The target was an endonuclease from Alphaproteobacteria.

Target sequence: MRTFEPTVYILASRYRGALYTGVTSDLLARIHQHRCGTFDGYAKRRGIESLVWFERHDDIEIAIRREKTIKRWSRQWKFNTIEASNREWRDLAVDLGFSPL

Starting nanobody, numbered sequentially along the chain: QVQLVESGGGLVQAGGSLRLSCAASGFTSGIIYMGWYRQAPGKQRELVAAITSSGFTNYADFVKGRFTISRGNAKNTVYLQMNSLSVEDTAVYYCATIRLVRTPNGLDTYWGQGTQVTVSS

This is the structural model for those sequences.
Amino acid sequence: MRTFEPTVYILASRYRGALYTGVTSDLLARIHQHRCGTFDGYAKRRGIESLVWFERHDDIEIAIRREKTIKRWSRQWKFNTIEASNREWRDLAVDLGFSPL
Amino acid sequence: QVQLVESGGGLVQAGGSLRLSCAASGFTSGIIYMGWYRQAPGKQRELVAAITSSGFTNYADFVKGRFTISRGNAKNTVYLQMNSLSVEDTAVYYCATIRLVRTPNGLDTYWGQGTQVTVSS
């Protein structure tokens, strides 16, 4: 049976490049959708496809509020947050079983 | 205590079929993905197929439609139906699962002990 796993995530076009913040109940399905352009074609067309940060939450409403908060952050605060756990801006989708971009 | 138990491996003739099963136990929540990986001697472990909690499936390119991953009636069981097997499919097949943890970028990955698949020509 399906399990909801609320997750806030950040995609990047490159090191300190363009960023996309989203929220999902199924991170792997959402990353696939981004790569195929079926969820948000704008991000794919701009090359914003590398998963650089994610954070699981227990509650979808908490995750949505977290996503909205992060979207209001300055670019520098987003950089600091990403680099605290992913200094090299690796594509973390590889850790989830996706092929390298 | 998390445990993954694979079964269904064995010796099969080229062109034949096998069905692998994996049962996970000891989880309370947080499983986002169950999948099959394989490792042939001298090679690195590689993804074969994965299925997410929402039912999304992902297959390696070498599968070429020959294998199908599915979930059982129990949420923590997955199957890998392997058809049209060839000698290149000979490997130890491992069940794996990924759990998201609440720390930023946090993942826990759990592996089974593996089941041998041997394809003879």

All structures and binding effects described here came from computation, not measurement.

The first mutant changed Asn58 to Leu in the binder's CDR2, and predicted affinity increased. The asparagine had only grazed target Gly97, whereas the leucine lay against target His32, in a helix, and Phe98, in a loop. A nonpolar side chain probably suited these ring-bearing residues better than a polar amide did. The mutation was carried forward into the running best.

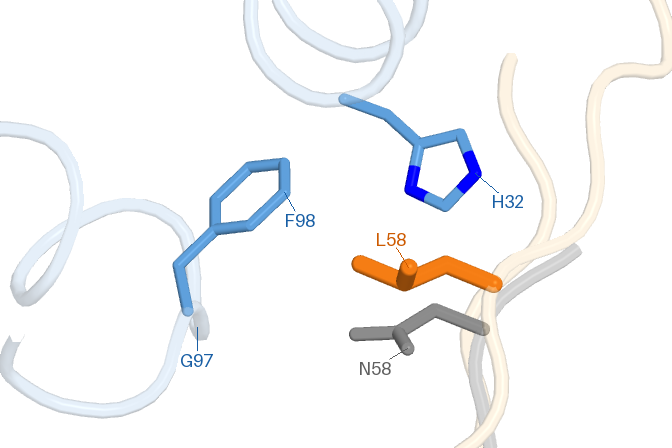
Binder Asn58 to Leu, with the old side chain in gray, the new one in orange, and target His32, Gly97 and Phe98 in blue. Only one of the repeated predictions is pictured each time, with dashes for its possible hydrogen bonds; the text follows the consensus of the predictions, so the two can differ.

Mutating Thr52 to Ser, also in CDR2, greatly improved predicted binding. Both side chains hydrogen-bonded to target Asp26 and rested against target Leu28, so the differences lay elsewhere. The backbone of binder Gly30 gained a hydrogen bond to target Glu5, binder Tyr33 gained one to the backbone of target Leu96, and binder Ser54 settled against Asp26. Removing the methyl group while keeping the hydroxyl may have let CDR1 and CDR2 seat more closely. Ser52 joined Leu58 in the running best.

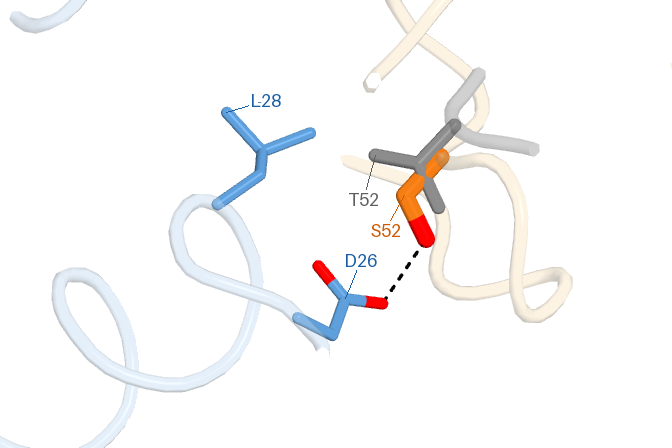
Binder Thr52 to Ser, shown with target Asp26 and Leu28.

With Ile98 changed to Val in CDR3, the binder came out ahead in the prediction. The isoleucine had pressed against target Leu96, which the shorter valine scarcely reached, and binder Ser54 lost its packing against target Asp26. These losses did not explain the gain. Val98 was kept, along with Ser52 and Leu58.

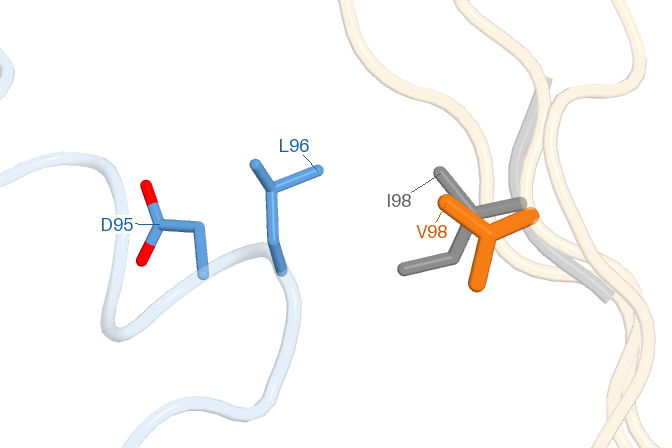
Binder Ile98 to Val, shown with target Asp95 and Leu96.

The CDR2 mutation Phe56 to His was predicted to destabilize the complex severely. The phenyl ring had covered Leu28, Ala29 and His32 on a target helix, but histidine retained only Ala29. Binder Ser53 and Ser54 also lost their packing against target Thr3 and Phe4, respectively. The smaller, more polar ring seemed a poor match for this helical surface, and the running best kept Phe56.

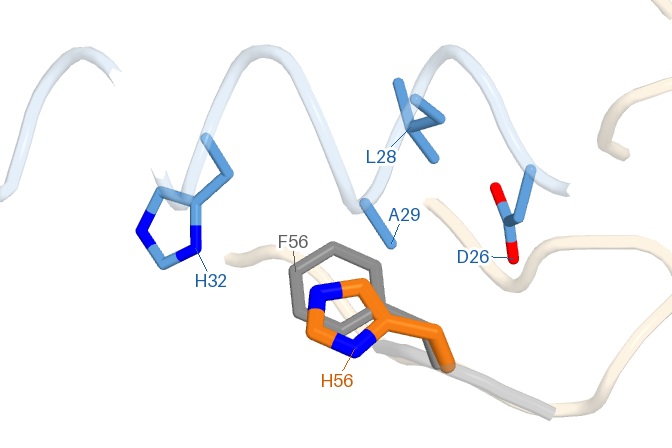
Binder Phe56 to His, shown with target Asp26, Leu28, Ala29 and His32.

Changing Phe56 to Asn in the binder caused a large decrease in predicted affinity. Asparagine stayed against target Ala29 and formed a hydrogen bond to target Asp26, but gave up Leu28 and His32. At the target's N-terminus, Met1 lost contact with binder Ile31, and Thr3 lost both its packing with binder Ser53 and its backbone hydrogen bond to binder Ser54. The new polar bond apparently could not compensate, and the mutation was dropped.

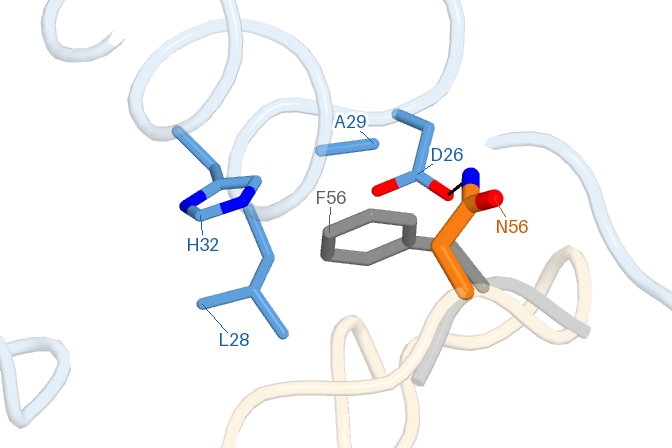
Binder Phe56 to Asn, shown with target Asp26, Leu28, Ala29 and His32.

In CDR3, Val101 to Ile left predicted binding essentially unchanged. Either side chain made only marginal contact with target Arg56, so the extra carbon probably had little surface to bury. Val101 remained in the running best.

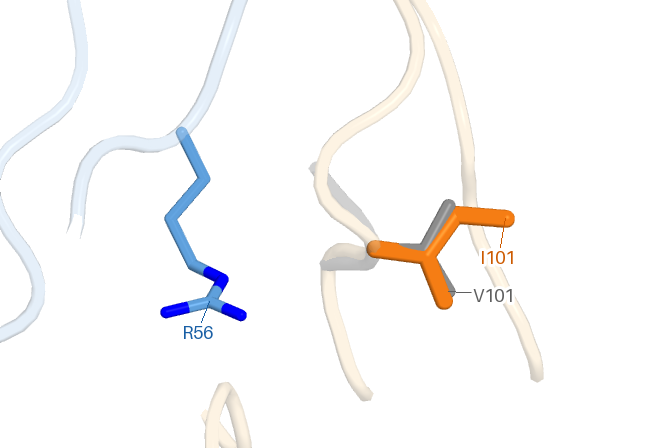
Binder Val101 to Ile, shown with target Arg56.

Further along CDR3, Gly106 to Trp came out about level with the running best in the prediction. Despite its size, tryptophan only skimmed target Phe54, as glycine had. Binder Pro104 gained contact with target Glu55, while binder Asn105 gained a hydrogen bond to target Ser85 and lost its packing against Phe54. These neighboring changes may have offset one another, and the mutation was not kept.

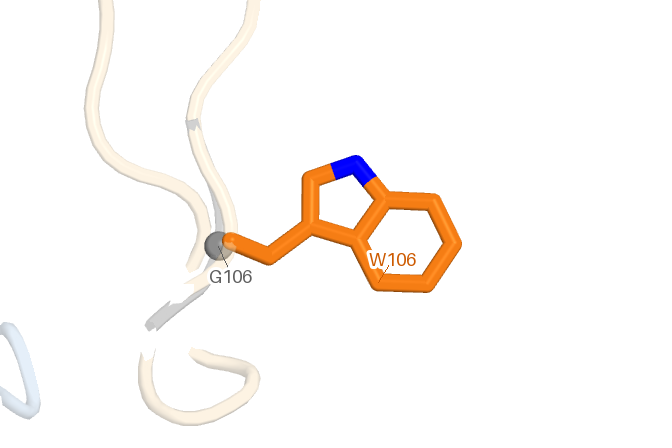
Binder Gly106 to Trp, with no target residue near enough to be drawn.

When the binder's Ser52 was mutated to Lys, predicted affinity decreased sharply. Lysine formed a salt bridge with target Asp26 in place of the serine's hydrogen bond, but no longer lay against target Leu28. In CDR1, binder Gly30 lost its hydrogen bond to target Glu5, and binder Ile31 and Tyr33 lost their packing against target Met1 and Leu96, respectively. The long side chain probably did not fit without disturbing its neighbors, even though its charge was complementary. Ser52 was retained.

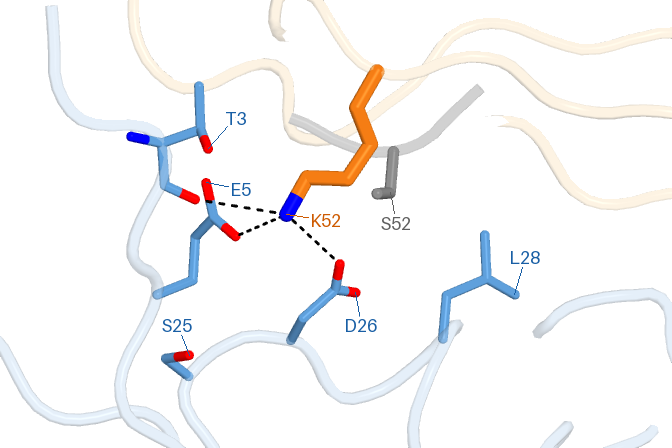
Binder Ser52 to Lys, shown with target Thr3, Glu5, Ser25, Asp26 and Leu28.

The mutant Leu58 to Asn, which restored the starting residue at this CDR2 position, came out far behind in the prediction. In the running best, the leucine contacted target Leu28 as well as His32 and Phe98, and asparagine exchanged all of this for a hydrogen bond to the backbone of target Gly97. Binder Ile32 gained contact with Leu28, but the hydrogen bonds from binder Gly30, Tyr33 and Ser52 to target Glu5, Leu96 and Asp26, respectively, disappeared. The penalty exceeded the earlier gain from leucine, suggesting that its packing mattered more once Ser52 and Val98 were present. Leu58 stayed.

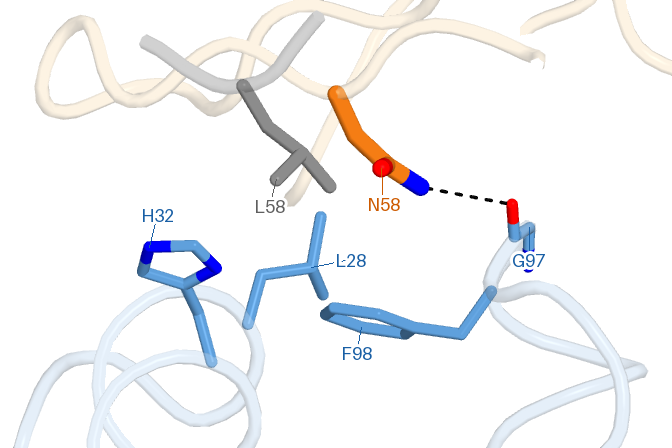
Binder Leu58 to Asn, shown with target Leu28, His32, Gly97 and Phe98.

With the binder's Phe56 changed to Ser, predicted binding was greatly reduced. Serine only brushed target Asp26 and Ala29, leaving the helix without the cover of the phenyl ring. Binder Ser52 lost contact with target Leu28, as did binder Ile31 with target Met1. The binder's framework residue Tyr37 picked up contacts with target Leu96 and Gly97, and binder Arg99 was no longer close to the like charge of target Arg56, but neither change appeared to make up for the missing ring. The running best was unchanged.

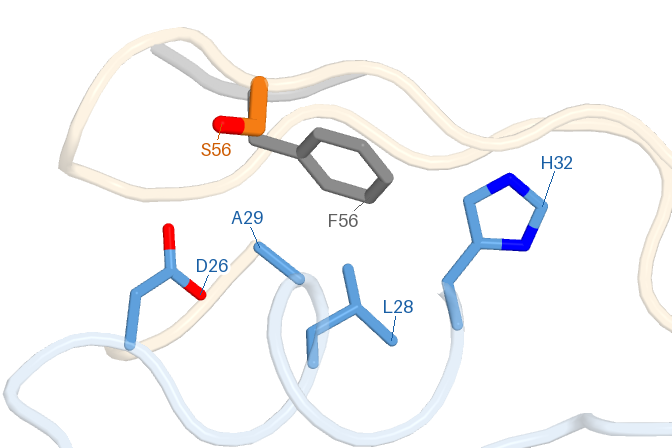
Binder Phe56 to Ser, shown with target Asp26, Leu28, Ala29 and His32.

The CDR3 mutation Gly106 to Met had no appreciable effect on predicted affinity. Methionine hardly reached target Phe54, and its neighbors responded as they had to tryptophan: binder Pro104 met target Glu55, and binder Asn105 traded packing against Phe54 for a hydrogen bond to target Ser85. The similar behavior of a flexible side chain and a rigid one suggested that this position pointed largely away from the target. Gly106 was left in place.

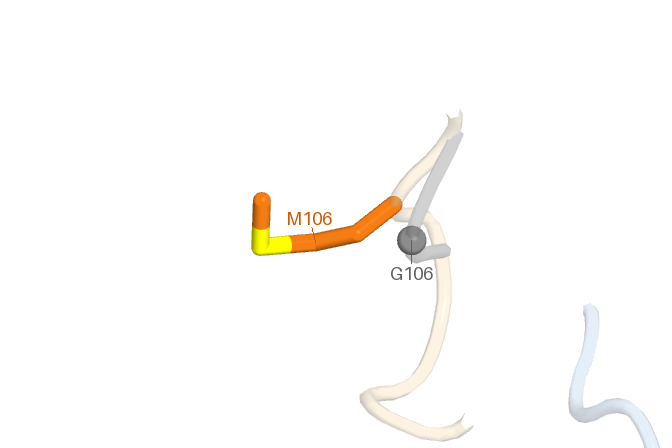
Binder Gly106 to Met, with no target residue near enough to be drawn.

Mutating Ser52 to His in CDR2 was predicted to destabilize the complex strongly. The imidazole lay against target Leu28 and Phe98 but did not keep the hydrogen bond to target Asp26. Binder Phe56 and Leu58 gained contacts with target Phe98 and Gly97, respectively, and binder Ile32 switched from target Glu5 to Leu28. Meanwhile, binder Ile31 parted from target Met1, and binder Tyr33 lost its hydrogen bond to target Leu96. As with lysine, bulk at position 52 seemed to displace CDR1, and the mutation was discarded.

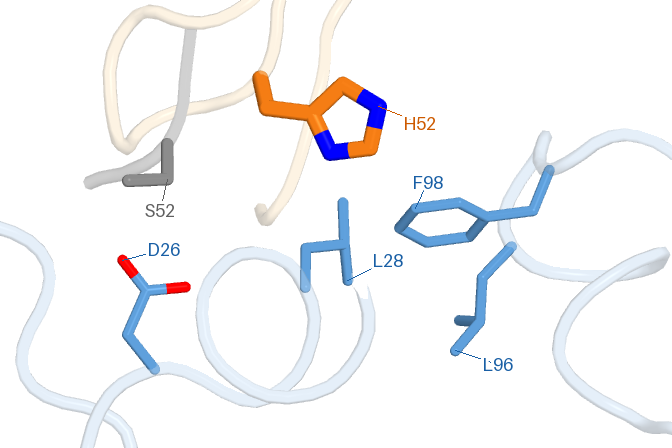
Binder Ser52 to His, shown with target Asp26, Leu28, Leu96 and Phe98.

For Thr103 to Ile in CDR3, predicted binding was about the same as for the running best. Both residues made only glancing contact with target Phe54, which probably explained why the switch from polar to nonpolar mattered so little. Binder Leu100 gained a contact with target Thr7, without evident benefit. Thr103 was kept.

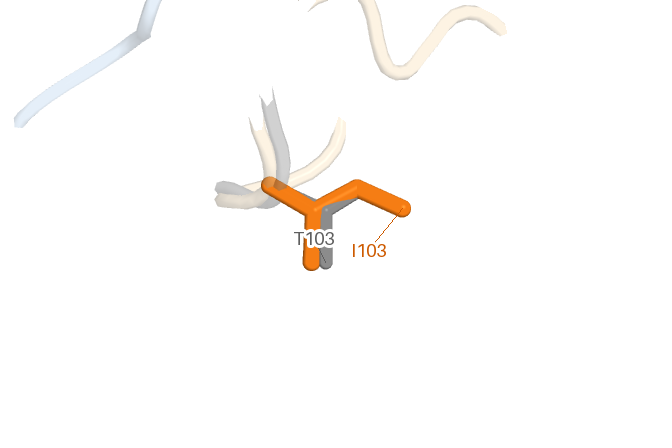
Binder Thr103 to Ile, with no target residue near enough to be drawn.

Changing Leu100 to Trp in CDR3 decreased predicted affinity. Leucine had rested on Phe54 and Arg56 of a target strand, with its backbone hydrogen-bonded to Arg56. Tryptophan stayed against Arg56 and formed a hydrogen bond to target Glu5, but lost both the Phe54 contact and the backbone bond. Among other changes, binder Ile32 moved from target Glu5 to Leu96. The compact leucine probably fitted the strand better than the broad indole, and it remained in the running best.

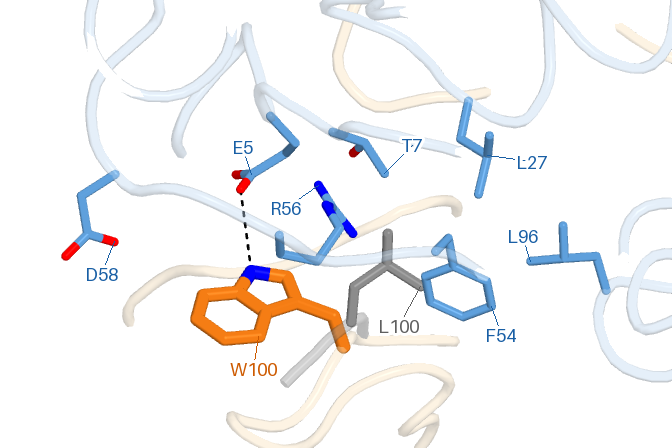
Binder Leu100 to Trp, shown with target residues including Glu5, Phe54 and Arg56.

The mutant Asn105 to Tyr, also in CDR3, came out behind in the prediction. Tyrosine preserved the backbone-to-backbone hydrogen bond with target Phe54 and the packing against target Phe54, Ser85 and Leu92. However, it lost the contact with target Trp53 and the hydrogen bond that the asparagine side chain had made to the Phe54 backbone. A short amide seemed better placed to pair with the edge of this strand, and new contacts from binder Leu100 to target Thr7 and Leu27 apparently did not compensate. Asn105 was retained.

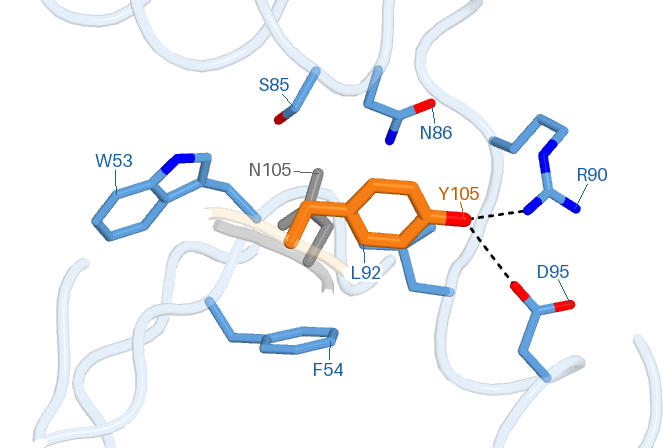
Binder Asn105 to Tyr, shown with target residues including Trp53, Phe54, Ser85 and Leu92.

In CDR1, Tyr33 to His reduced predicted binding. Tyrosine had spanned target Leu28 and Leu96 while hydrogen-bonding to the Leu96 backbone. Histidine kept that bond and the Leu28 contact but no longer packed against Leu96. This suggested that the larger ring's nonpolar surface contributed in addition to the hydrogen bond. The mutation was not carried forward.

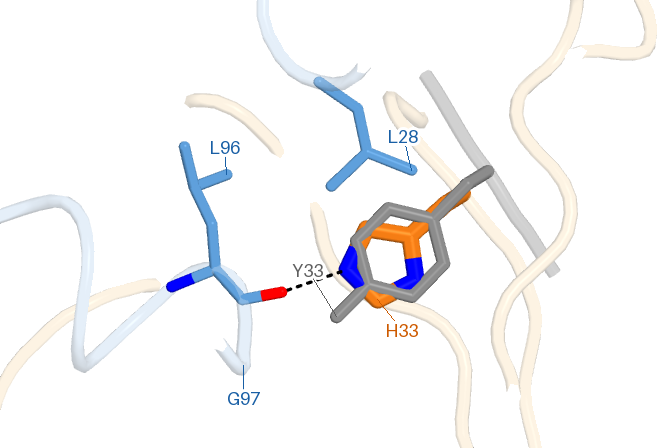
Binder Tyr33 to His, shown with target Leu28, Leu96 and Gly97.

With Leu107 mutated to Arg in CDR3, predicted affinity was roughly unchanged. Leucine had contacted target Phe54, Asp95 and Leu96, whereas arginine lay against Asp95 alone. A positive charge near that carboxylate might have balanced the lost nonpolar packing, but no salt bridge was seen, so the contacts did not fully explain the result. The running best kept Leu107.

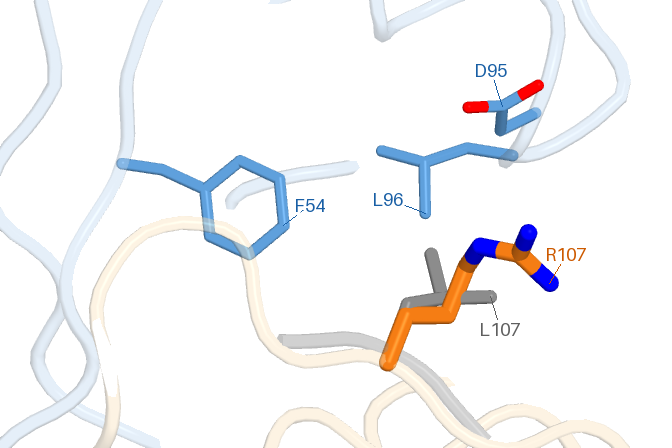
Binder Leu107 to Arg, shown with target Phe54, Asp95 and Leu96.

The CDR2 mutation Phe56 to Leu produced a steep decrease in predicted affinity. Leucine maintained contact with target Leu28 and His32 but not Ala29. Binder Ile31 and Ser53 lost their packing against target Met1 and Thr3, respectively, and the backbone hydrogen bond between binder Ser54 and Thr3 disappeared. Hydrophobicity alone therefore seemed insufficient. Like histidine, asparagine and serine, leucine covered less of the helix and cost contacts at the target's N-terminus, suggesting that the phenyl ring helped position the binder against both. Phe56 stayed.

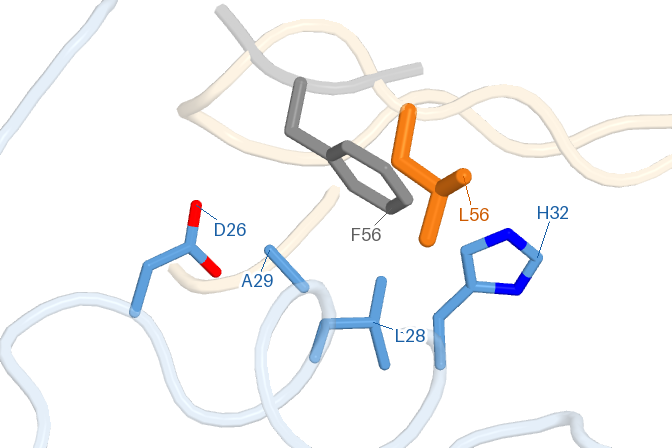
Binder Phe56 to Leu, shown with target Asp26, Leu28, Ala29 and His32.

Changing Tyr33 to Asn in CDR1 put the mutant far behind in the prediction. Asparagine hydrogen-bonded to target Glu5 instead of engaging Leu28 and Leu96, and the binder shifted on the target. Binder Gly30 and Ile32 lost their contacts with Glu5, and binder Ile31 left target Met1, while binder Ser54, Leu100 and Arg102 gained packing against target Asp26, Leu27 and Phe54, respectively. Together with the milder effect of histidine, this suggested that a ring at position 33 helped hold the binding orientation. The mutation was dropped.

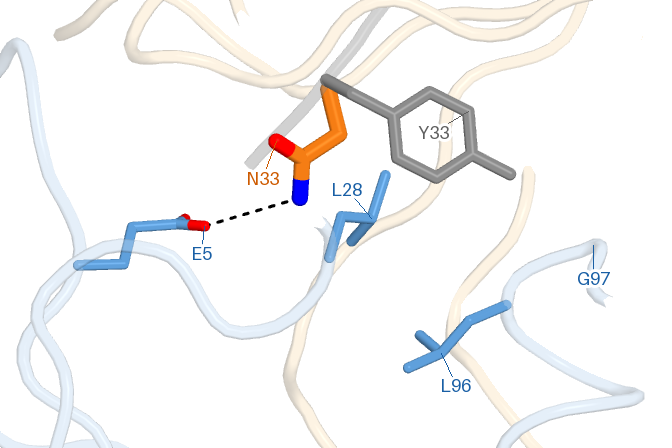
Binder Tyr33 to Asn, shown with target Glu5, Leu28, Leu96 and Gly97.

The best design overall combined Thr52 to Ser, Asn58 to Leu and Ile98 to Val. Its predicted binding was greatly improved over that of the starting nanobody, and its interface was modelled with confidence.

Final sequence: QVQLVESGGGLVQAGGSLRLSCAASGFTSGIIYMGWYRQAPGKQRELVAAISSSGFTLYADFVKGRFTISRGNAKNTVYLQMNSLSVEDTAVYYCATVRLVRTPNGLDTYWGQGTQVTVSS

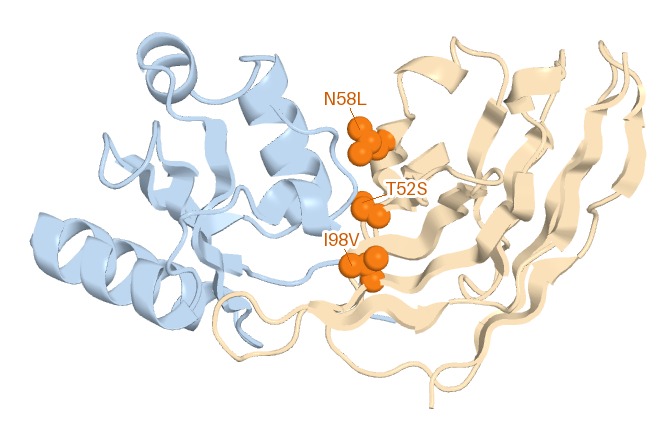
The whole final complex, with the target in pale blue, the binder in pale orange, and the side chains that differ from the start as orange spheres.

Taken together, the predictions favored a binder that covered the largely nonpolar target surface formed by Leu28, Ala29, His32, Leu96 and Phe98. On the binder, this called for phenylalanine at position 56 to span the helix, leucine at 58 to reach from the helix to target Phe98, and tyrosine at 33 to bridge the target's leucines while hydrogen-bonding to the backbone. Beside these, position 52 did best with serine, a small residue whose hydroxyl could bond to target Asp26. Along the target strand from Trp53 to Arg56, the predictions preferred leucine to tryptophan at binder position 100 and asparagine to tyrosine at 105. Valine was preferred to isoleucine at binder position 98, for reasons the contacts did not reveal.

The predictions disfavored bulk at binder position 52, smaller or more polar replacements at 33 and 56, and a polar amide at 58, even when the replacement brought a new hydrogen bond or salt bridge. Binder positions 101, 103, 106 and 107 tolerated the mutations tried but gained nothing from them. Predicted affinity was best served by side chains sized to their sites, which preserved both the nonpolar packing around target Leu28 and the surrounding contacts with the target's N-terminus and strand.